The target is a bacterial FAS1 domain-containing protein.

Target sequence: MLNDSKVIITDIVGSNGVVHVIDKVLLPPSDSPEPAVSLPSVVDIAVDDGRFTTLVAALGAADLVETLSGPGPFTVFAPTDDAFNALPEGTVEGLLEDIPALTDVLTYHVVSGSVLAETVLGLDSATTLQGADVNISVMGSDVMLNDSKVIITDIVGSNGVVHVIDKVLMPPS

Starting binder sequence: QFFIMRILRRIIYNSVYIMQKPGPMAKRRLKMLENELDNIKKYVEGDAKNNYRVARVLVRYLKRKLQ

All structures and binding effects described here are computed predictions, and none is an experimental measurement.

## Ile12 to lysine

I12K is predicted to be strongly deleterious, so the starting design remains the parent, the design that each new variant is built from and compared with. Ile12, in the binder's first helix, rests against the target's Thr53 and Ala57. With lysine there, the binder has no reliable modelled position on the target. A likely reason is that these small residues suit a greasy partner and offer nothing to offset a buried positive charge.

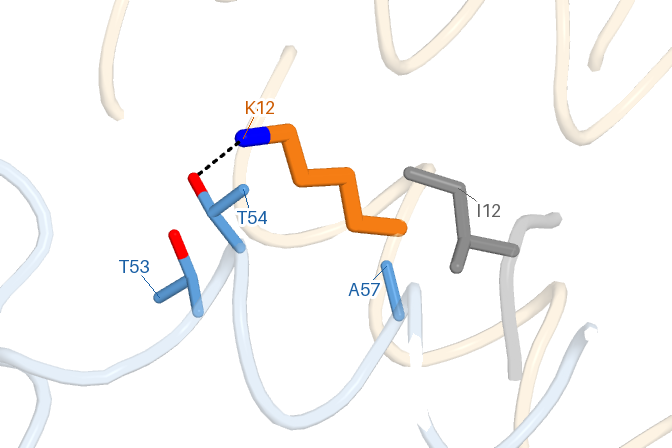
I12K beside the target's Thr53, Thr54 and Ala57, with the old side chain in gray, the new one in orange and target residues in blue. Each close-up shows one of several predicted models, with close polar atoms joined by dashes; the text goes by what most predictions agree on, which may be fewer bonds.

## Asn51 to aspartate

The N51D variant scores far below the parent. Asn51, in the binder's third helix, only grazes the target's Thr53, Thr54 and Asp81, yet the variant's placement becomes uncertain. Aspartate has nearly the same shape as asparagine, which points to chemistry: it cannot donate a side-chain hydrogen bond, and its negative charge may be repelled by Asp81.

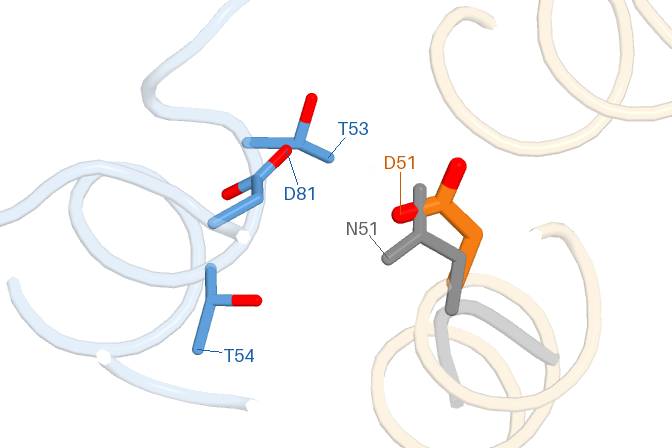
N51D laid onto the parent's pose, near the target's Thr53, Thr54 and Asp81.

## Arg9 to serine

R9S is predicted to be deleterious. In the parent, Arg9 of the first helix lies against the target's Thr53 and the loop residue Gly50. Serine is probably too short to cover that surface, though the variant's pose is too uncertain to confirm this.

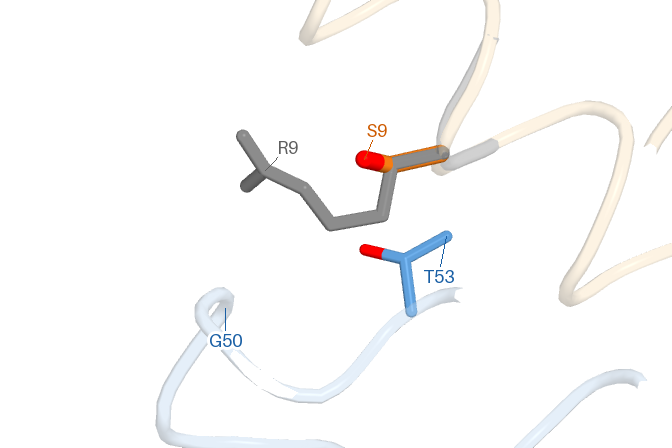
R9S superimposed on the parent's pose, with the target's Gly50 and Thr53.

## Arg9 to lysine

R9K also scores below the parent, again without a dependable pose. Lysine keeps the positive charge and much of the length, so charge alone does not seem to be enough. Both results fit the idea that arginine's reach and broad, flat tip help it lie across the target's Gly50 and Thr53.

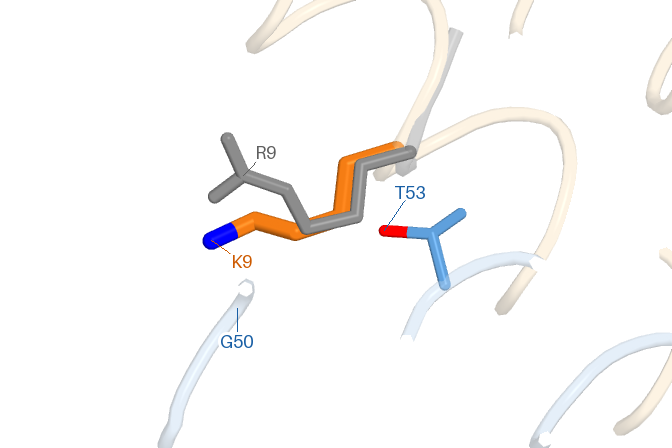
R9K next to the target's Gly50 and Thr53.

## Gln20 to leucine

Q20L is predicted to be highly deleterious. Gln20, further along the binder's first helix, touches the target's Val65, and the leucine variant cannot be placed with confidence. Leucine would seem a natural partner for valine, so the old contact does not explain the result. The acidic target residues nearby, Asp63 and Glu66, may suit a polar amide better.

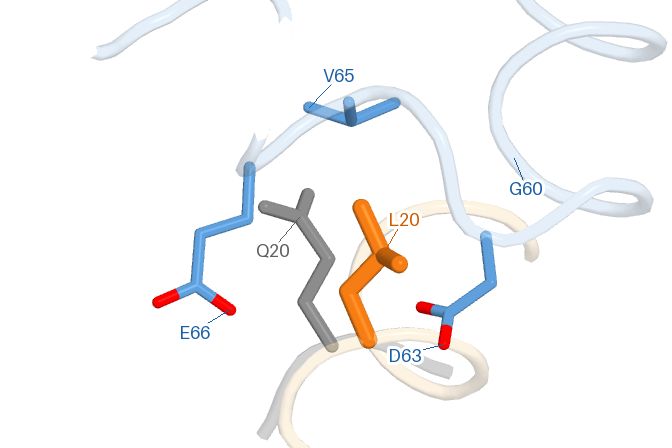
Q20L overlaid on the parent's pose, among the target's Gly60, Asp63, Val65 and Glu66.

## Val16 to leucine

V16L scores well below the parent. Val16, in the binder's first helix, nestles against the target's Val56 and Gly60, and the larger residue leaves no clear binding arrangement. Glycine lets a neighboring helix come very close, so even one extra carbon may hold the two surfaces apart.

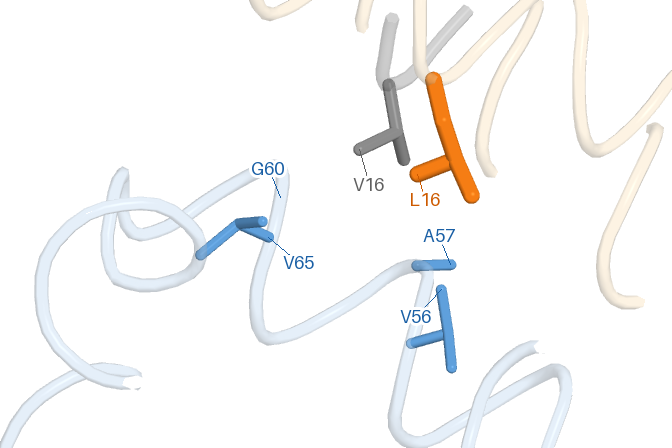
V16L with the target's Val56, Ala57, Gly60 and Val65.

## Tyr61 to phenylalanine

Y61F is predicted to be beneficial, and this variant becomes the parent. Tyr61, in the binder's third helix, sits against the target's Ala61 and Ile99, and phenylalanine keeps the same partners. The mutation removes only a hydroxyl group, so the gain plausibly comes from no longer holding a polar group against a nonpolar patch.

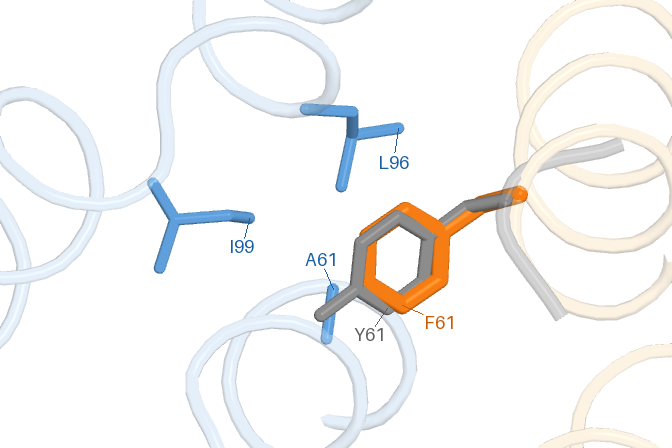
Y61F near the target's Ala61, Leu96 and Ile99.

## Arg60 to methionine

Against the new parent, R60M scores much lower. Arg60, in the binder's third helix, forms a salt bridge with the target's Glu97. Methionine is long and flexible too, but it has no charge to pair with glutamate. The variant lacks a trustworthy pose, suggesting that this bridge helps anchor the helix.

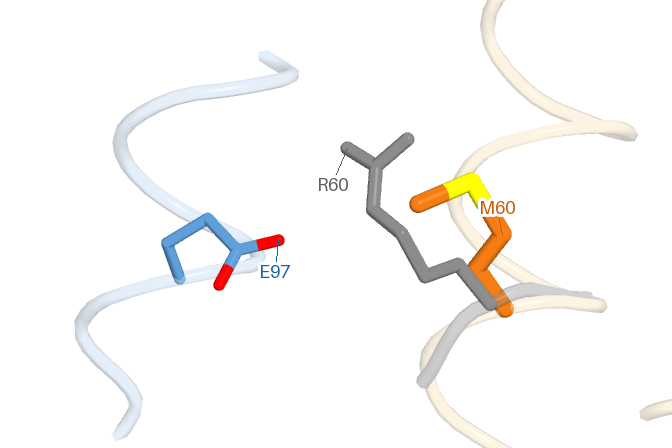
R60M opposite the target's Glu97.

## Val16 to phenylalanine

V16F is predicted to be strongly deleterious. It puts an aromatic ring where the binder's valine meets the target's Val56 and Gly60, and the modelled placement becomes unreliable. Leucine and phenylalanine are both hydrophobic and both bigger than valine, so limited space is the simplest reading of the two results.

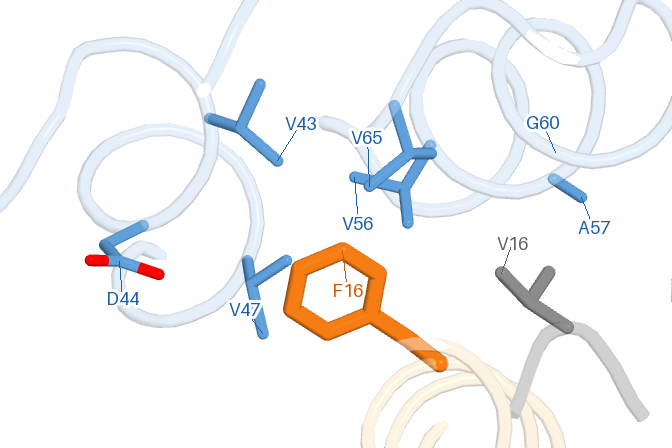
V16F surrounded by the target's Val43, Asp44, Val47, Val56, Ala57, Gly60 and Val65.

## Asn50 to leucine

N50L scores far above the parent and is carried forward alongside Y61F. Asn50, in the binder's third helix, touches the target's Asn85 and hydrogen-bonds to it. Leucine gives up that bond but stays against Asn85 while also reaching the target's Phe84 and Val92. Covering these hydrophobic residues is probably worth more than a hydrogen bond that water could supply just as well.

The rest of the helix also seems to settle in. The binder's Asn51 gains a hydrogen bond to the target's Thr54, and the binder's Val54 now meets the target's Leu96.

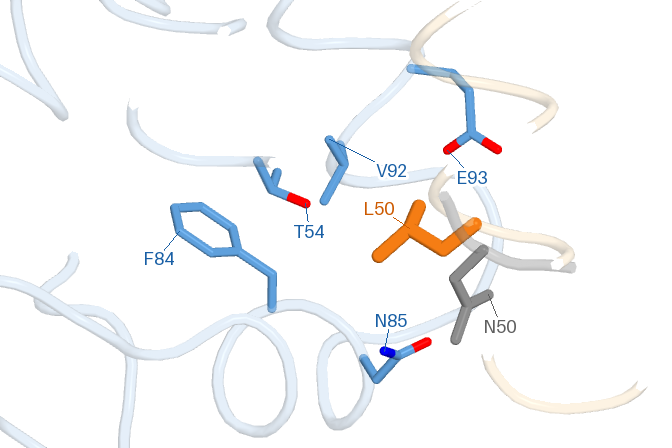
N50L with the target's Thr54, Phe84, Asn85, Val92 and Glu93.

## Leu58 to valine

L58V is predicted to be very deleterious. Leu58, in the binder's third helix, contacts the target's Ala57, and so does valine. Elsewhere, however, the hydrogen bond from the binder's Asn51 to the target's Thr54 disappears. The binder's Asp47 also moves away from the target's Asp82, but easing that like-charge pairing does not compensate. The shorter, beta-branched valine may change how the helix sits, even though its own partner stays the same.

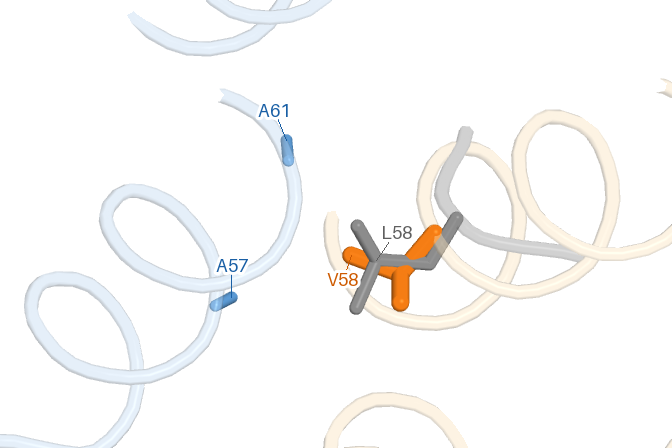
L58V beside the target's Ala57 and Ala61.

## Phe61 to isoleucine

F61I scores above the parent and takes its place, with Leu50 retained. By this stage the binder's Phe61 only brushes the target's Ala61 and Ile99. Isoleucine makes similarly light contact, with Ala61, Leu96 and Glu97, while the binder's Val57 gains a contact with Glu97. From tyrosine to phenylalanine to isoleucine, the position appears to prefer a compact, nonpolar side chain, perhaps because it lets neighboring residues draw closer to the target.

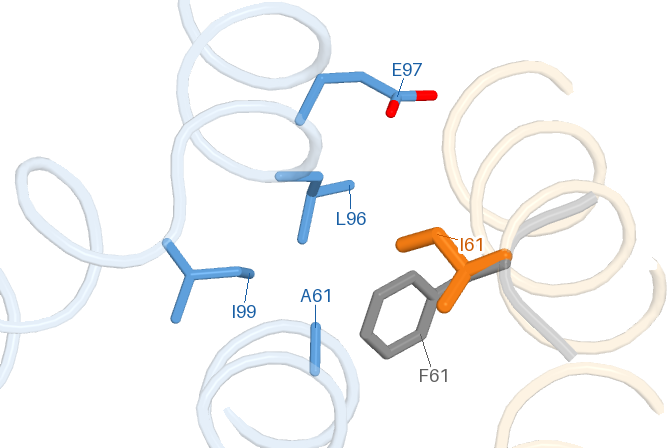
F61I near the target's Ala61, Leu96, Glu97 and Ile99.

## Lys41 to glutamate

K41E is predicted to be neutral, and the parent is kept. Position 41 is in the binder's second helix, where neither lysine nor glutamate makes a lasting contact with the target. That separation probably explains why a full charge reversal matters so little.

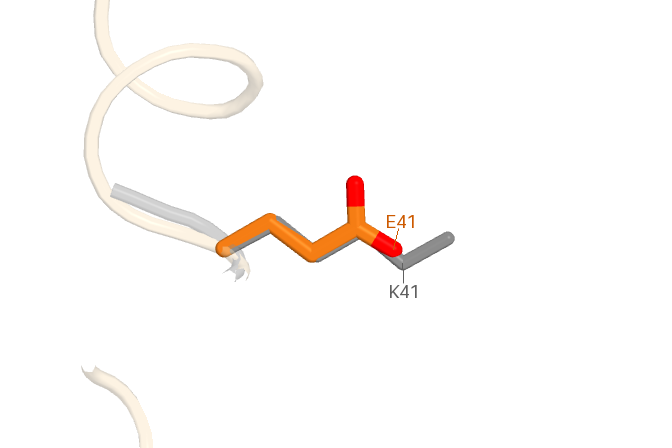
K41E, with no target residue near enough to draw.

## Ile7 to serine

The I7S variant scores about level with the parent and is not adopted. Although position 7 belongs to the binder's first helix, neither side chain engages the target consistently. The modelled pose does shift, with no apparent gain or cost.

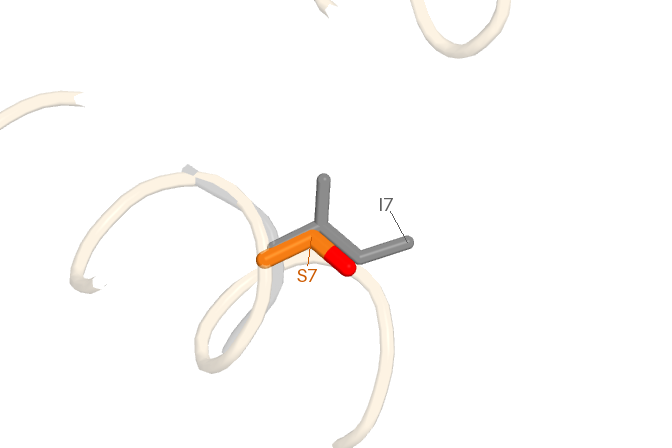
I7S, with no target residue within drawing range.

## Val57 to alanine

V57A is predicted to be deleterious. Val57, in the binder's third helix, fits against the target's Glu93, Leu96 and Glu97, whereas alanine reaches only Leu96. Glutamate has a nonpolar stem beneath its charged tip, and valine's extra methyl groups likely help by covering those stems.

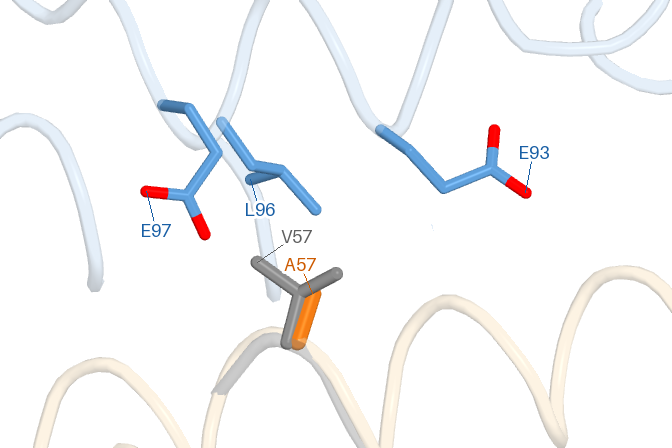
V57A facing the target's Glu93, Leu96 and Glu97.

## Gln20 to aspartate

Q20D scores below the parent. The binder's Gln20 leans on the target's Val65, but aspartate loses that contact and puts a negative charge near the target's Asp63 and Glu66. The pose shifts, plausibly through repulsion. Taken with Q20L, this suggests that the site suits a side chain that is polar but uncharged.

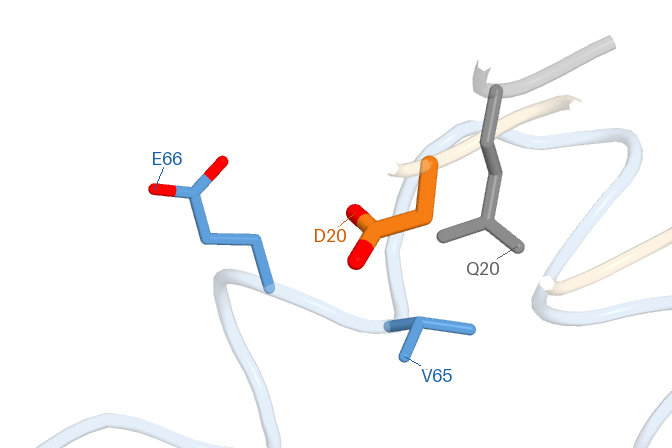
Q20D next to the target's Val65 and Glu66.

## Glu45 to arginine

The predicted effect of E45R is neutral, so the parent stands. Position 45 lies in a binder loop, and neither residue there keeps in touch with the target. As with K41E, swapping a charge away from the interface seems to do little.

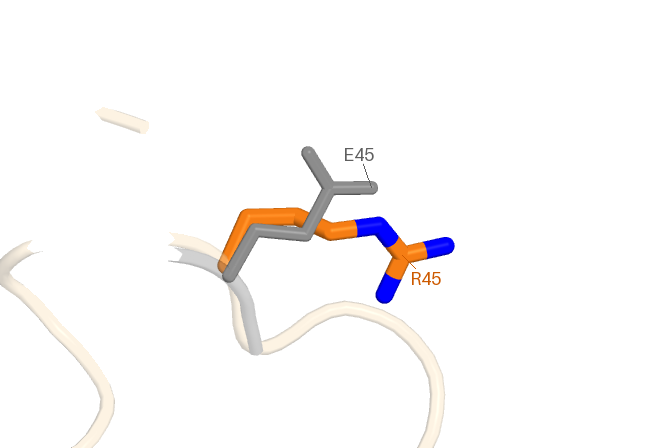
E45R, with no target residue close enough to show.

## What this target wants from a binder

The best design overall is N50L+Y61I relative to the start, with position 61 reached by way of phenylalanine. It scores far above the starting design, and its interface is predicted with confidence.

Final binder sequence: QFFIMRILRRIIYNSVYIMQKPGPMAKRRLKMLENELDNIKKYVEGDAKLNYRVARVLVRILKRKLQ

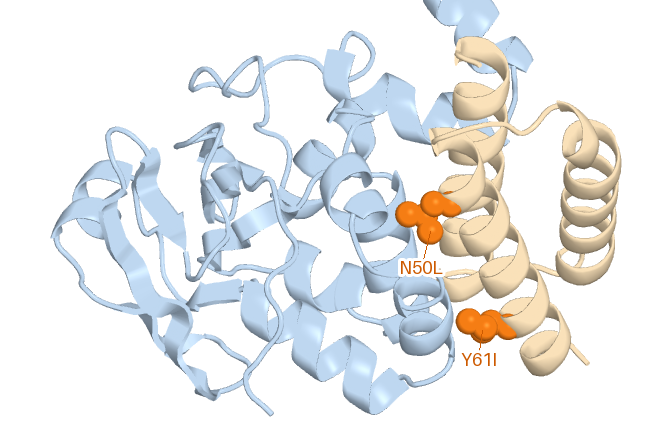
The final complex, with the target in pale blue, the binder in pale orange and the side chains that differ from the start as orange spheres.

The predictions favor a binder that meets the target with its first and third helices. On the first, they favor arginine at 9 over the target's Gly50 and Thr53, hydrophobic isoleucine at 12 against Thr53 and Ala57, small valine at 16 against Val56 and Gly60, and uncharged, polar glutamine at 20 by Val65. The binder's Tyr13 also hydrogen-bonds to the backbone of the target's Val47, though no variant tests it.

On the third helix, they favor well-fitted nonpolar residues: leucine at 50 for the target's Phe84 and Val92, valine at 57 for Leu96 and the flanking glutamates, leucine at 58 for Ala57, and compact isoleucine at 61. Polar contacts complete this face. The binder's Asn51 hydrogen-bonds to the target's Thr54, and its Arg60 pairs with the target's Glu97. The binder's untested Arg53 and Arg64 add salt bridges to Glu93 and Glu97, respectively.

The predictions disfavor extra bulk at binder position 16, shorter side chains at 57 and 58, lysine at 12, leucine at 20, and replacing arginine at 9 or 60. They also disfavor negative charge at 20 or 51, close to the target's own acidic residues. Binder positions 7, 41 and 45 tolerate the mutations tried, but the predicted gains come from refining side chains that already face the target.